# Designing a helical binder for a plant MATH domain

How can a small helical protein cover exposed aromatic rings while also satisfying the charges and backbone groups around them? That is the problem posed by this site on the MATH domain of At3g58340, a MATH domain and coiled-coil domain-containing protein from Arabidopsis thaliana.

Target sequence: DKKFCWEIKNFSSLNSERCHSVPVVIGDCKWRLVAFPKGYKADYLSLYLEVADFKSLPSGWRRYVKFRACIVNQLSQELSVQQETQRWFDQNAPGWGFENMLLLTELNAKDGGFLVNGQVMIVAEV

Starting 78-residue minibinder: MRKREKLLISLFRRFWNTLLRRNGNKPFSPEQLIEIRYNLRFLAFVELDDLGELTDEVDEEIDEILEEFLKKEVKKQQ

This is the structural model for those sequences.
């Protein structure tokens, strides 16, 4: 049950389809978040958790994870959006996430609270 | 069958089988299938992007192969 923050700076200037957080070590595994800041065939910010170097882990590895993700409303905390799941990660399913975290129109809205000073803030608990 | 198609089908089958086992080998609900679809698409995207193979055509190929895969697997559960 480790909590970490990912601040995605210069969000509107991102050119790639996906971006990654710096990996966080939890247990003996490196975990990272993956976001599609412009959506992946969706009108939403999509957010996934994955095991960063899963192909180098011993055969048969597995981890049971309680994954909770929050896109923070930086102006009004109660407007933050959150989703959670509990599931096994293993070599056959090394990532899982949410296609529909937050509508891109709401995320990019001026004075909407999610994009502030060019920054989007995500808090994850793994 | 193309090399890319074989790769994707193998990836999808492994993911599907591990999830099915953890679902007690019971058919997935419509809500579960929605979730499984976009997580399979995510896995395919990451794999092909890491290989440097993503283009608009390849991205559409993912969708085609995924839909065919899901149609077959859902029929097996009927």

All structures and binding outcomes here are computed predictions, not measurements. Each mutant is made from and compared with the reference, the best design so far, and its changes carry forward only where stated. Residues belong to the binder unless marked as the target's.

## Helix contacts across the site

T18 in helix 1 hydrogen-bonds to target D90 and touches target N92; V46 in helix 2 rests against target R18. Should T18N with V46W go into affinity maturation?

Prediction: No; it seems to undermine binding severely. No reliable pose emerges, so contacts cannot explain the loss or assign it to either change.

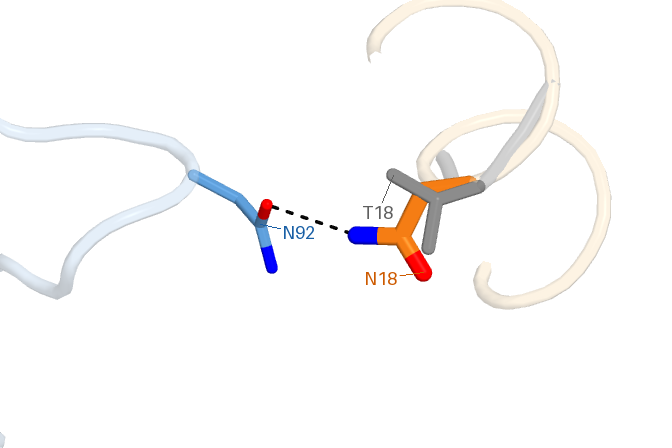
T18N near target N92, with the old binder overlaid on the new pose, the old side chain gray, the new one orange and the target blue. Dashes in these pictures mark polar contacts in a single prediction; a bond that most other predictions lack is treated as absent in the text.

E35 in helix 2 lies against target W96, and V46 against target R18. Would dropping E35P with V46S mean missing a better binder?

Prediction: No; modelled binding declines sharply. S46 hydrogen-bonds to target E50, while P35 only grazes target R87 and W96. Proline lacks a backbone NH and may disturb the helix, though its effect is not isolated.

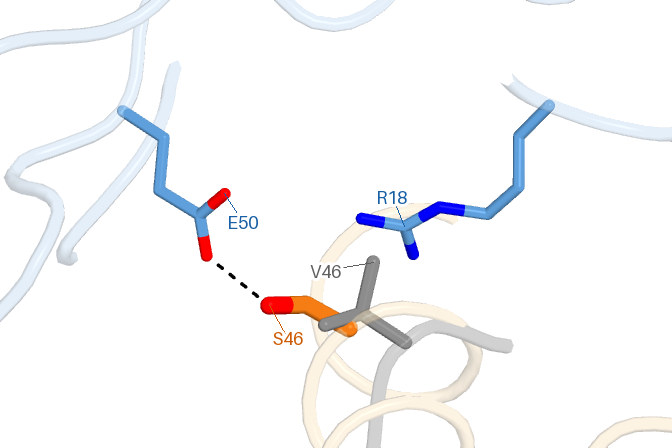
V46S with target R18 and E50.

R22 in helix 1 touches target W88 and pairs with target D90, but sits near positive target R62. D59 in helix 3 hydrogen-bonds to target Y40 and pairs with target K41. Is R22Q with D59K a gain-of-binding mutant?

Prediction: Yes, it gains predicted binding and becomes the reference. Q22 still touches target W88, K59 forms a salt bridge with target E17, and E35 forms one with target R87. Relieved repulsion, the new charge pairs or both may be responsible.

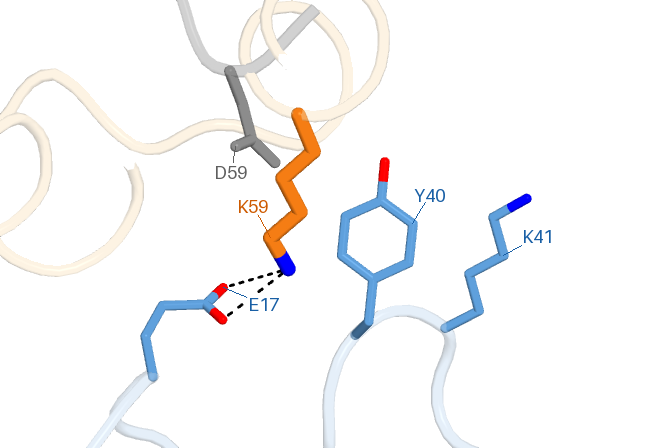
D59K with target E17, Y40 and K41.

T18 now hydrogen-bonds to target N92. Y38 in helix 2 touches target E99 and hydrogen-bonds to target N100. What does T18S with Y38N do to binding?

Prediction: It strengthens computed binding, and both changes carry forward. S18 hydrogen-bonds to target D90, while N38 keeps only the target E99 contact. Smaller polar groups may fit more easily, but neither change can be credited alone.

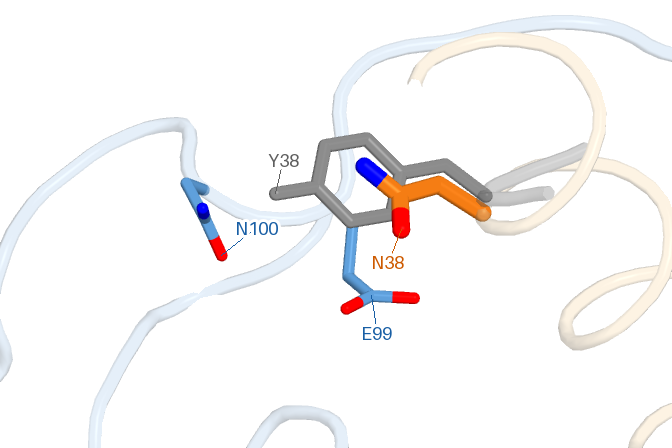
Y38N with target E99 and N100.

## Around target R18 and W96

D49 in helix 2 forms a salt bridge with target R18, and D63 in helix 3 hydrogen-bonds to target Y40. Does D49Y with D63W strengthen, weaken or preserve binding?

Prediction: It greatly weakens it, by this estimate. Y49 lies against target E17 and R18, and W63 against target Y40. Ring contacts apparently cannot replace the lost salt bridge and hydrogen bond.

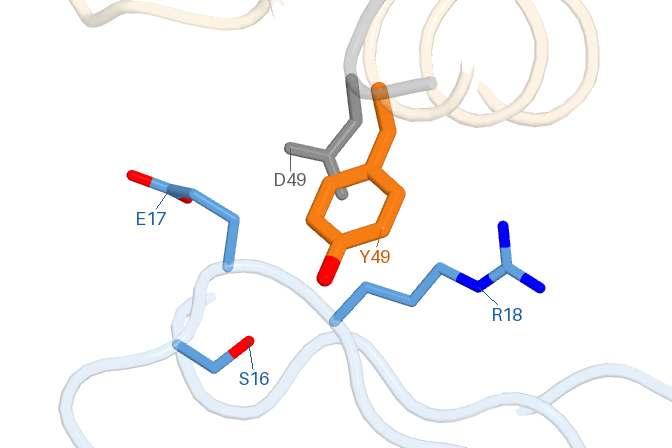
D49Y with target S16, E17 and R18.

V46 now only brushes target R18 and F36, and nearby L48 has no stable target contact. Should V46S with L48Q advance to affinity maturation?

Prediction: No; it seems to undermine binding slightly. S46 hydrogen-bonds to target R18, Q48 finds no lasting partner, and S18 loses its bond to target D90. These contacts leave the cause unclear.

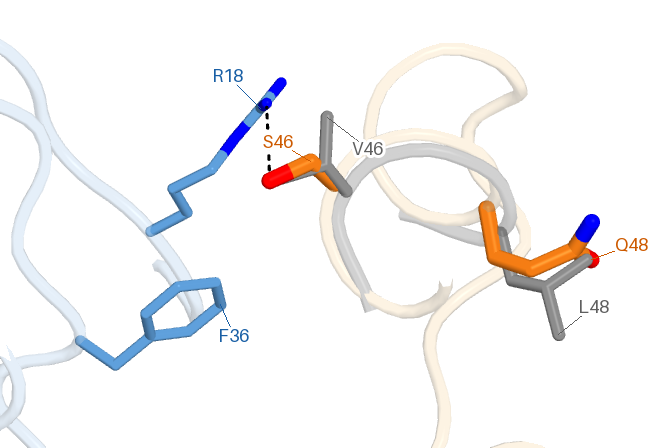
V46S and L48Q with target R18 and F36.

L19 in helix 1 leans on target W96, while V46 skims target R18 and F36. Would leaving out L19I with V46S sacrifice a better binder?

Prediction: No, it is expected to bind about the same. I19 keeps the contact with target W96, and S46 remains marginal. Isoleucine probably offers much the same nonpolar surface as leucine.

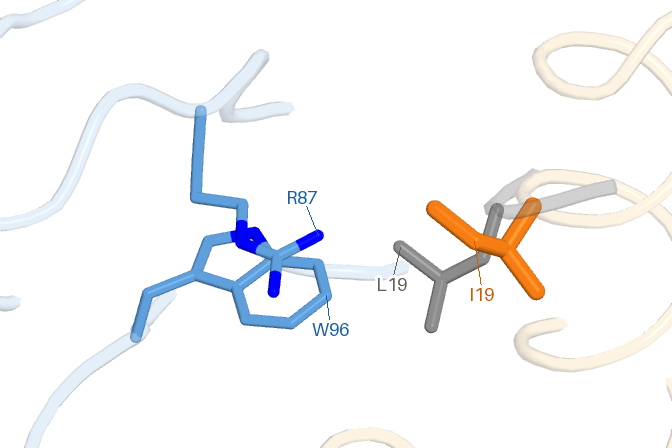
L19I with target R87 and W96.

Q22 touches target W88 and hydrogen-bonds to its backbone. N39 in helix 2 touches target W96 and hydrogen-bonds to the backbone of target G97. Should Q22W with N39L count as a gain of binding?

Prediction: No, the predicted loss is large. W22 meets target W88 and bonds to target D90. L39 touches target A93 and W96 but loses the backbone bond, and F15 leaves those two residues. The missing amide is a plausible cause, although the bulk of W22 may contribute.

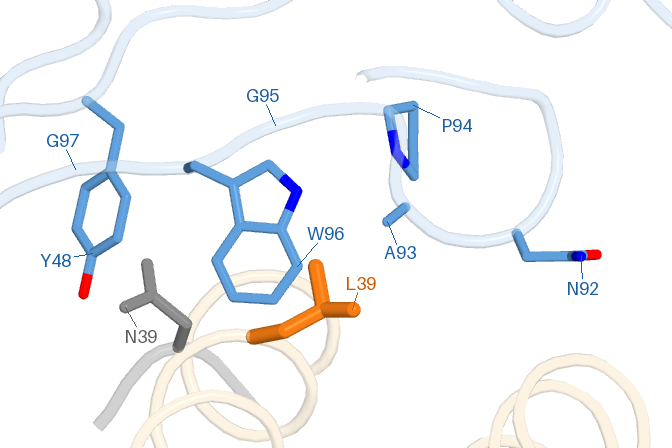
N39L with target A93, W96 and G97.

N39 holds target W96 and G97, and the loop residue L54 touches target E17. How does N39M with L54R affect binding?

Prediction: It weakens modelled binding greatly. M39 contacts target Y48, W96 and G97 without the hydrogen bond, and R54 has no persistent partner. Both nonpolar replacements at 39 accompany large losses, suggesting that the backbone bond matters, though neither is tested alone.

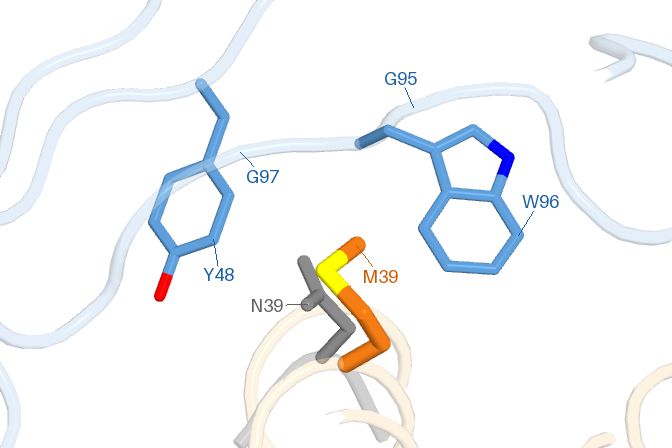
N39M with target Y48, W96 and G97.

## The aromatic surface and its neighbours

F15 in helix 1 covers target A93 and W96, and F45 in helix 2 meets target F36 and Y40. Is F15A with F45Y likely to strengthen, weaken or preserve binding?

Prediction: It slightly strengthens it, by this estimate, and becomes the reference. A15 just reaches target N92, and Y45 retains target F36. E35 gains hydrogen bonds to target T85 and W96, and I36 settles against that tryptophan. Removing the F15 ring may make room for helix 2, but the changes are not separated.

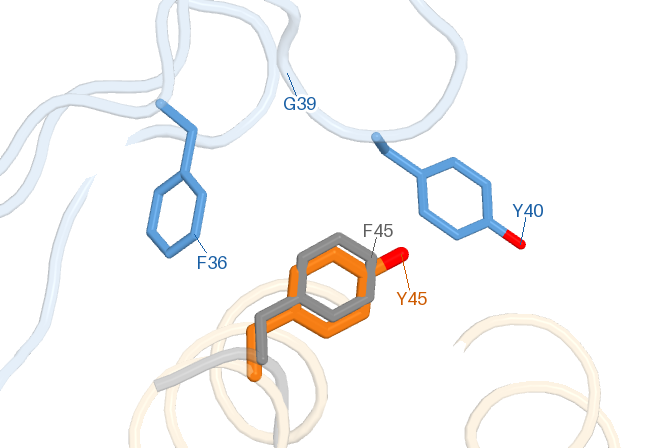
F45Y with target F36, G39 and Y40.

In helix 2, F42 nestles among target V34, F36, Y48 and G95, and D50 pairs with target R18. Does F42W with D50Y belong in affinity maturation?

Prediction: No; it seems to undermine binding severely. W42 trades target V34 for target E50, while Y50 loses the salt bridge and only grazes target K55. An oversized ring, the lost charge or both could explain this.

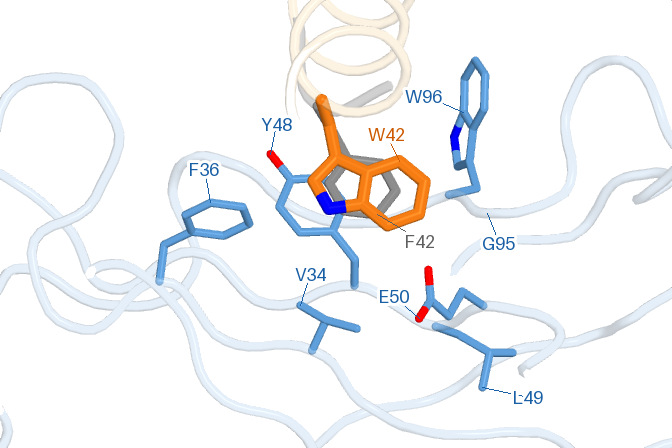
F42W with target V34, F36, Y48 and E50.

L19 touches target W96, while E67 in helix 3 makes no consistent target contact. Would discarding L19I with E67K mean missing a better binder?

Prediction: No, computed binding is about the same. I19 still touches target W96 and K67 stays unengaged, which probably explains why the charge reversal is tolerated.

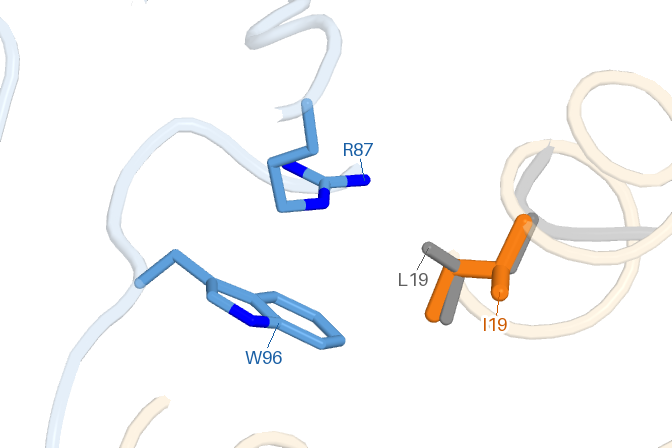
L19I beside target R87 and W96.

N38 rests against target E99, and V46 lightly brushes target R18, F36 and E50. Is N38A with V46S a gain-of-binding mutant?

Prediction: No, it loses predicted binding. A38 still touches target E99 and S46 stays peripheral, but Q22 lets go of target W88. Since V46S is tolerated alongside L19I, suspicion falls on alanine, which removes the polar group at 38.

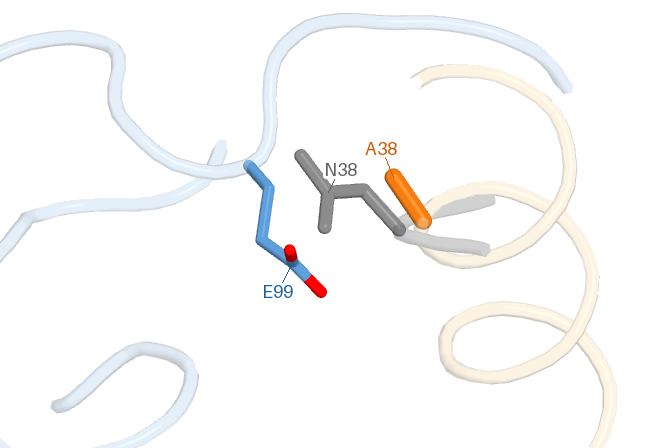
N38A with target E99.

L19 contacts target W96, and N38 contacts target E99. What does L19I with N38D do to binding?

Prediction: Nothing notable; modelled binding holds steady. Both contacts persist, although D38 brings a negative charge near target E99. Aspartate resembles asparagine in size and shape, which may matter more here than charge.

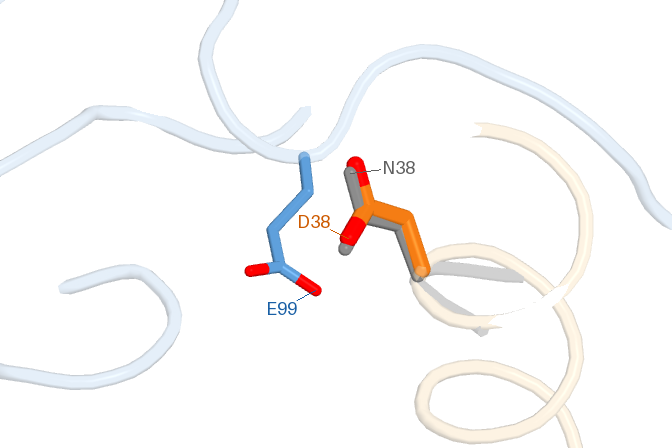
N38D with target E99.

## Along the face of helix 2

E35 hydrogen-bonds to target T85 and W96, and Y45 lies against target F36. Would E35W with Y45W strengthen, weaken or preserve binding?

Prediction: It greatly weakens it, by this estimate. W35 touches target T85, R87 and F98 without glutamate's hydrogen bonds, and W45 spreads over target F36, G39 and Y40. Q22 also leaves target W88, so the added bulk may shift the binder.

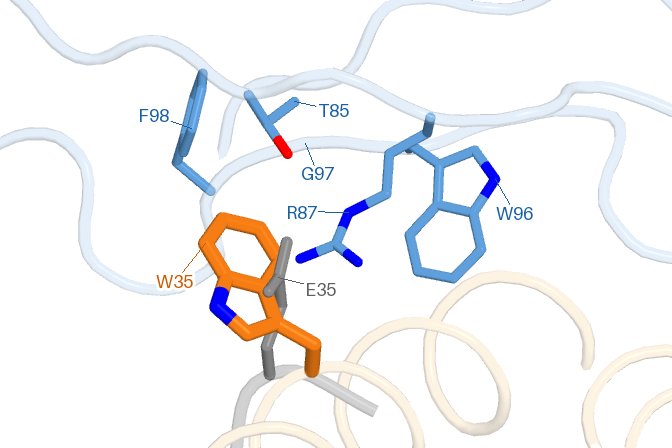
E35W with target T85, R87, W96 and F98.

F42 sits among target V34, F36, Y48 and G95, with Y45 also on target F36. Should F42Y with Y45W go into affinity maturation?

Prediction: No; it seems to undermine binding. Y42 hydrogen-bonds to target E50 but loses target V34, and W45 again reaches target G39 and Y40. Both replacements at 42 give up target V34, hinting that phenylalanine fits better, though W45 may share the blame.

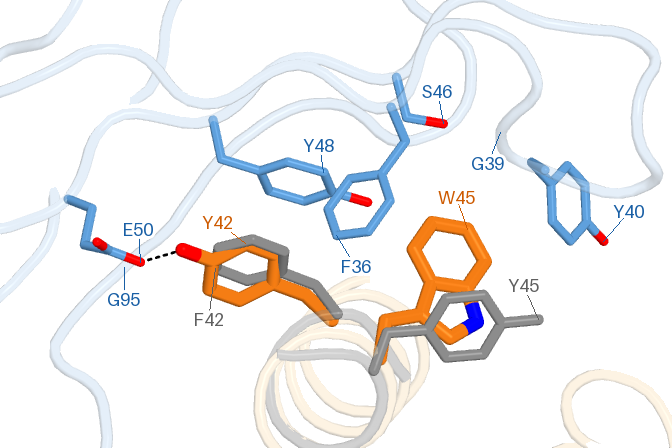
F42Y and Y45W with target F36, Y40, Y48 and E50.

R41 touches target Y40 and forms a salt bridge with target E99, while D49 forms one with target R18. Would omitting R41I with D49M forfeit a better binder?

Prediction: No; computed binding declines. I41 keeps target Y40, and M49 touches target E17, R18 and F36, but both salt bridges vanish. Nonpolar contact is probably a poor substitute beside these charges.

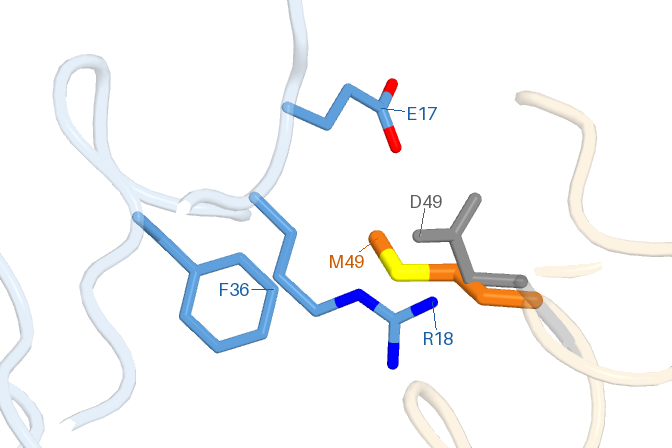
D49M with target E17, R18 and F36.

N38 touches target E99, and V46 skims target R18, F36 and E50. Should N38D with V46S be considered a gain of binding?

Prediction: No, the expected effect is neutral. D38 again lies near the like charge of target E99, and S46 makes a backbone hydrogen bond with target R18. E35 gains a salt bridge to target R87 while D63 loses target Y40, so gains and losses may cancel.

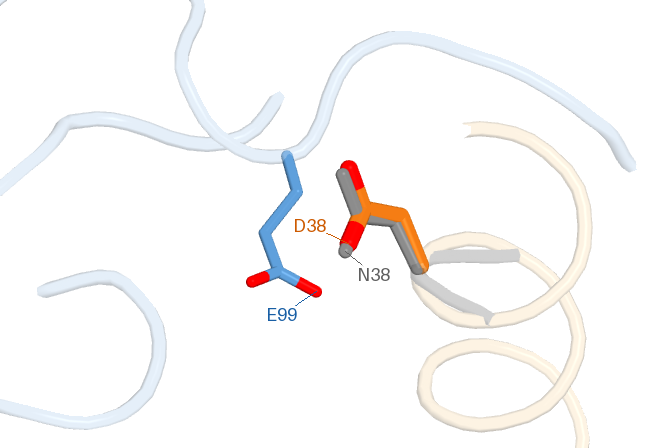
N38D beside target E99.

## What this target wants from a binder

The best design of the series carries F15A, T18S, R22Q, Y38N, F45Y and D59K, and is predicted to bind far better than the start, with a confidently modelled interface.

Final sequence: MRKREKLLISLFRRAWNSLLRQNGNKPFSPEQLIEIRNNLRFLAYVELDDLGELTDEVKEEIDEILEEFLKKEVKKQQ

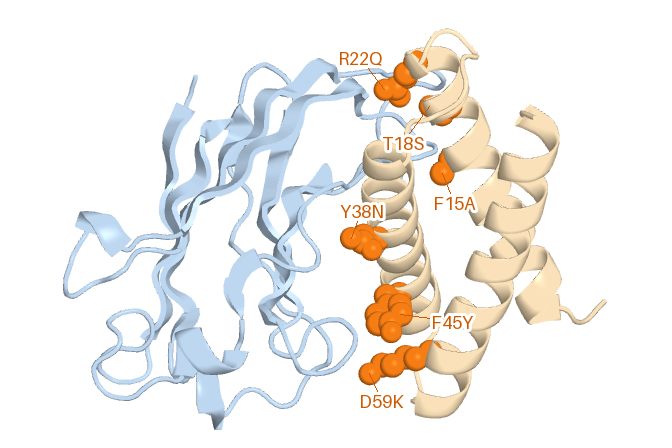
The final complex, with the target pale blue, the binder pale orange and side chains that differ from the start as orange spheres.

Helix 2 carries most of the interface. The predictions favor phenylalanine at 42 among target V34, F36 and Y48, asparagine at 39 for the backbone of target G97, and glutamate at 35 for target T85 and W96. Around these they favor complementary charges: R41 for target E99, D49 and D50 for target R18, and K59 for target E17.

In helix 1, the favored combination is a small A15, polar S18 and Q22, and leucine or isoleucine at 19 against target W96. In helix 2, tyrosine suits 45, position 38 accepts asparagine or aspartate, and 46 can tolerate serine.

Because the changes come in pairs, these single-position preferences are inferences. The predictions argue against proline at 35, nonpolar replacements at 39, tryptophan at 42 or 45, and trading the interface's salt bridges and hydrogen bonds for bulky rings.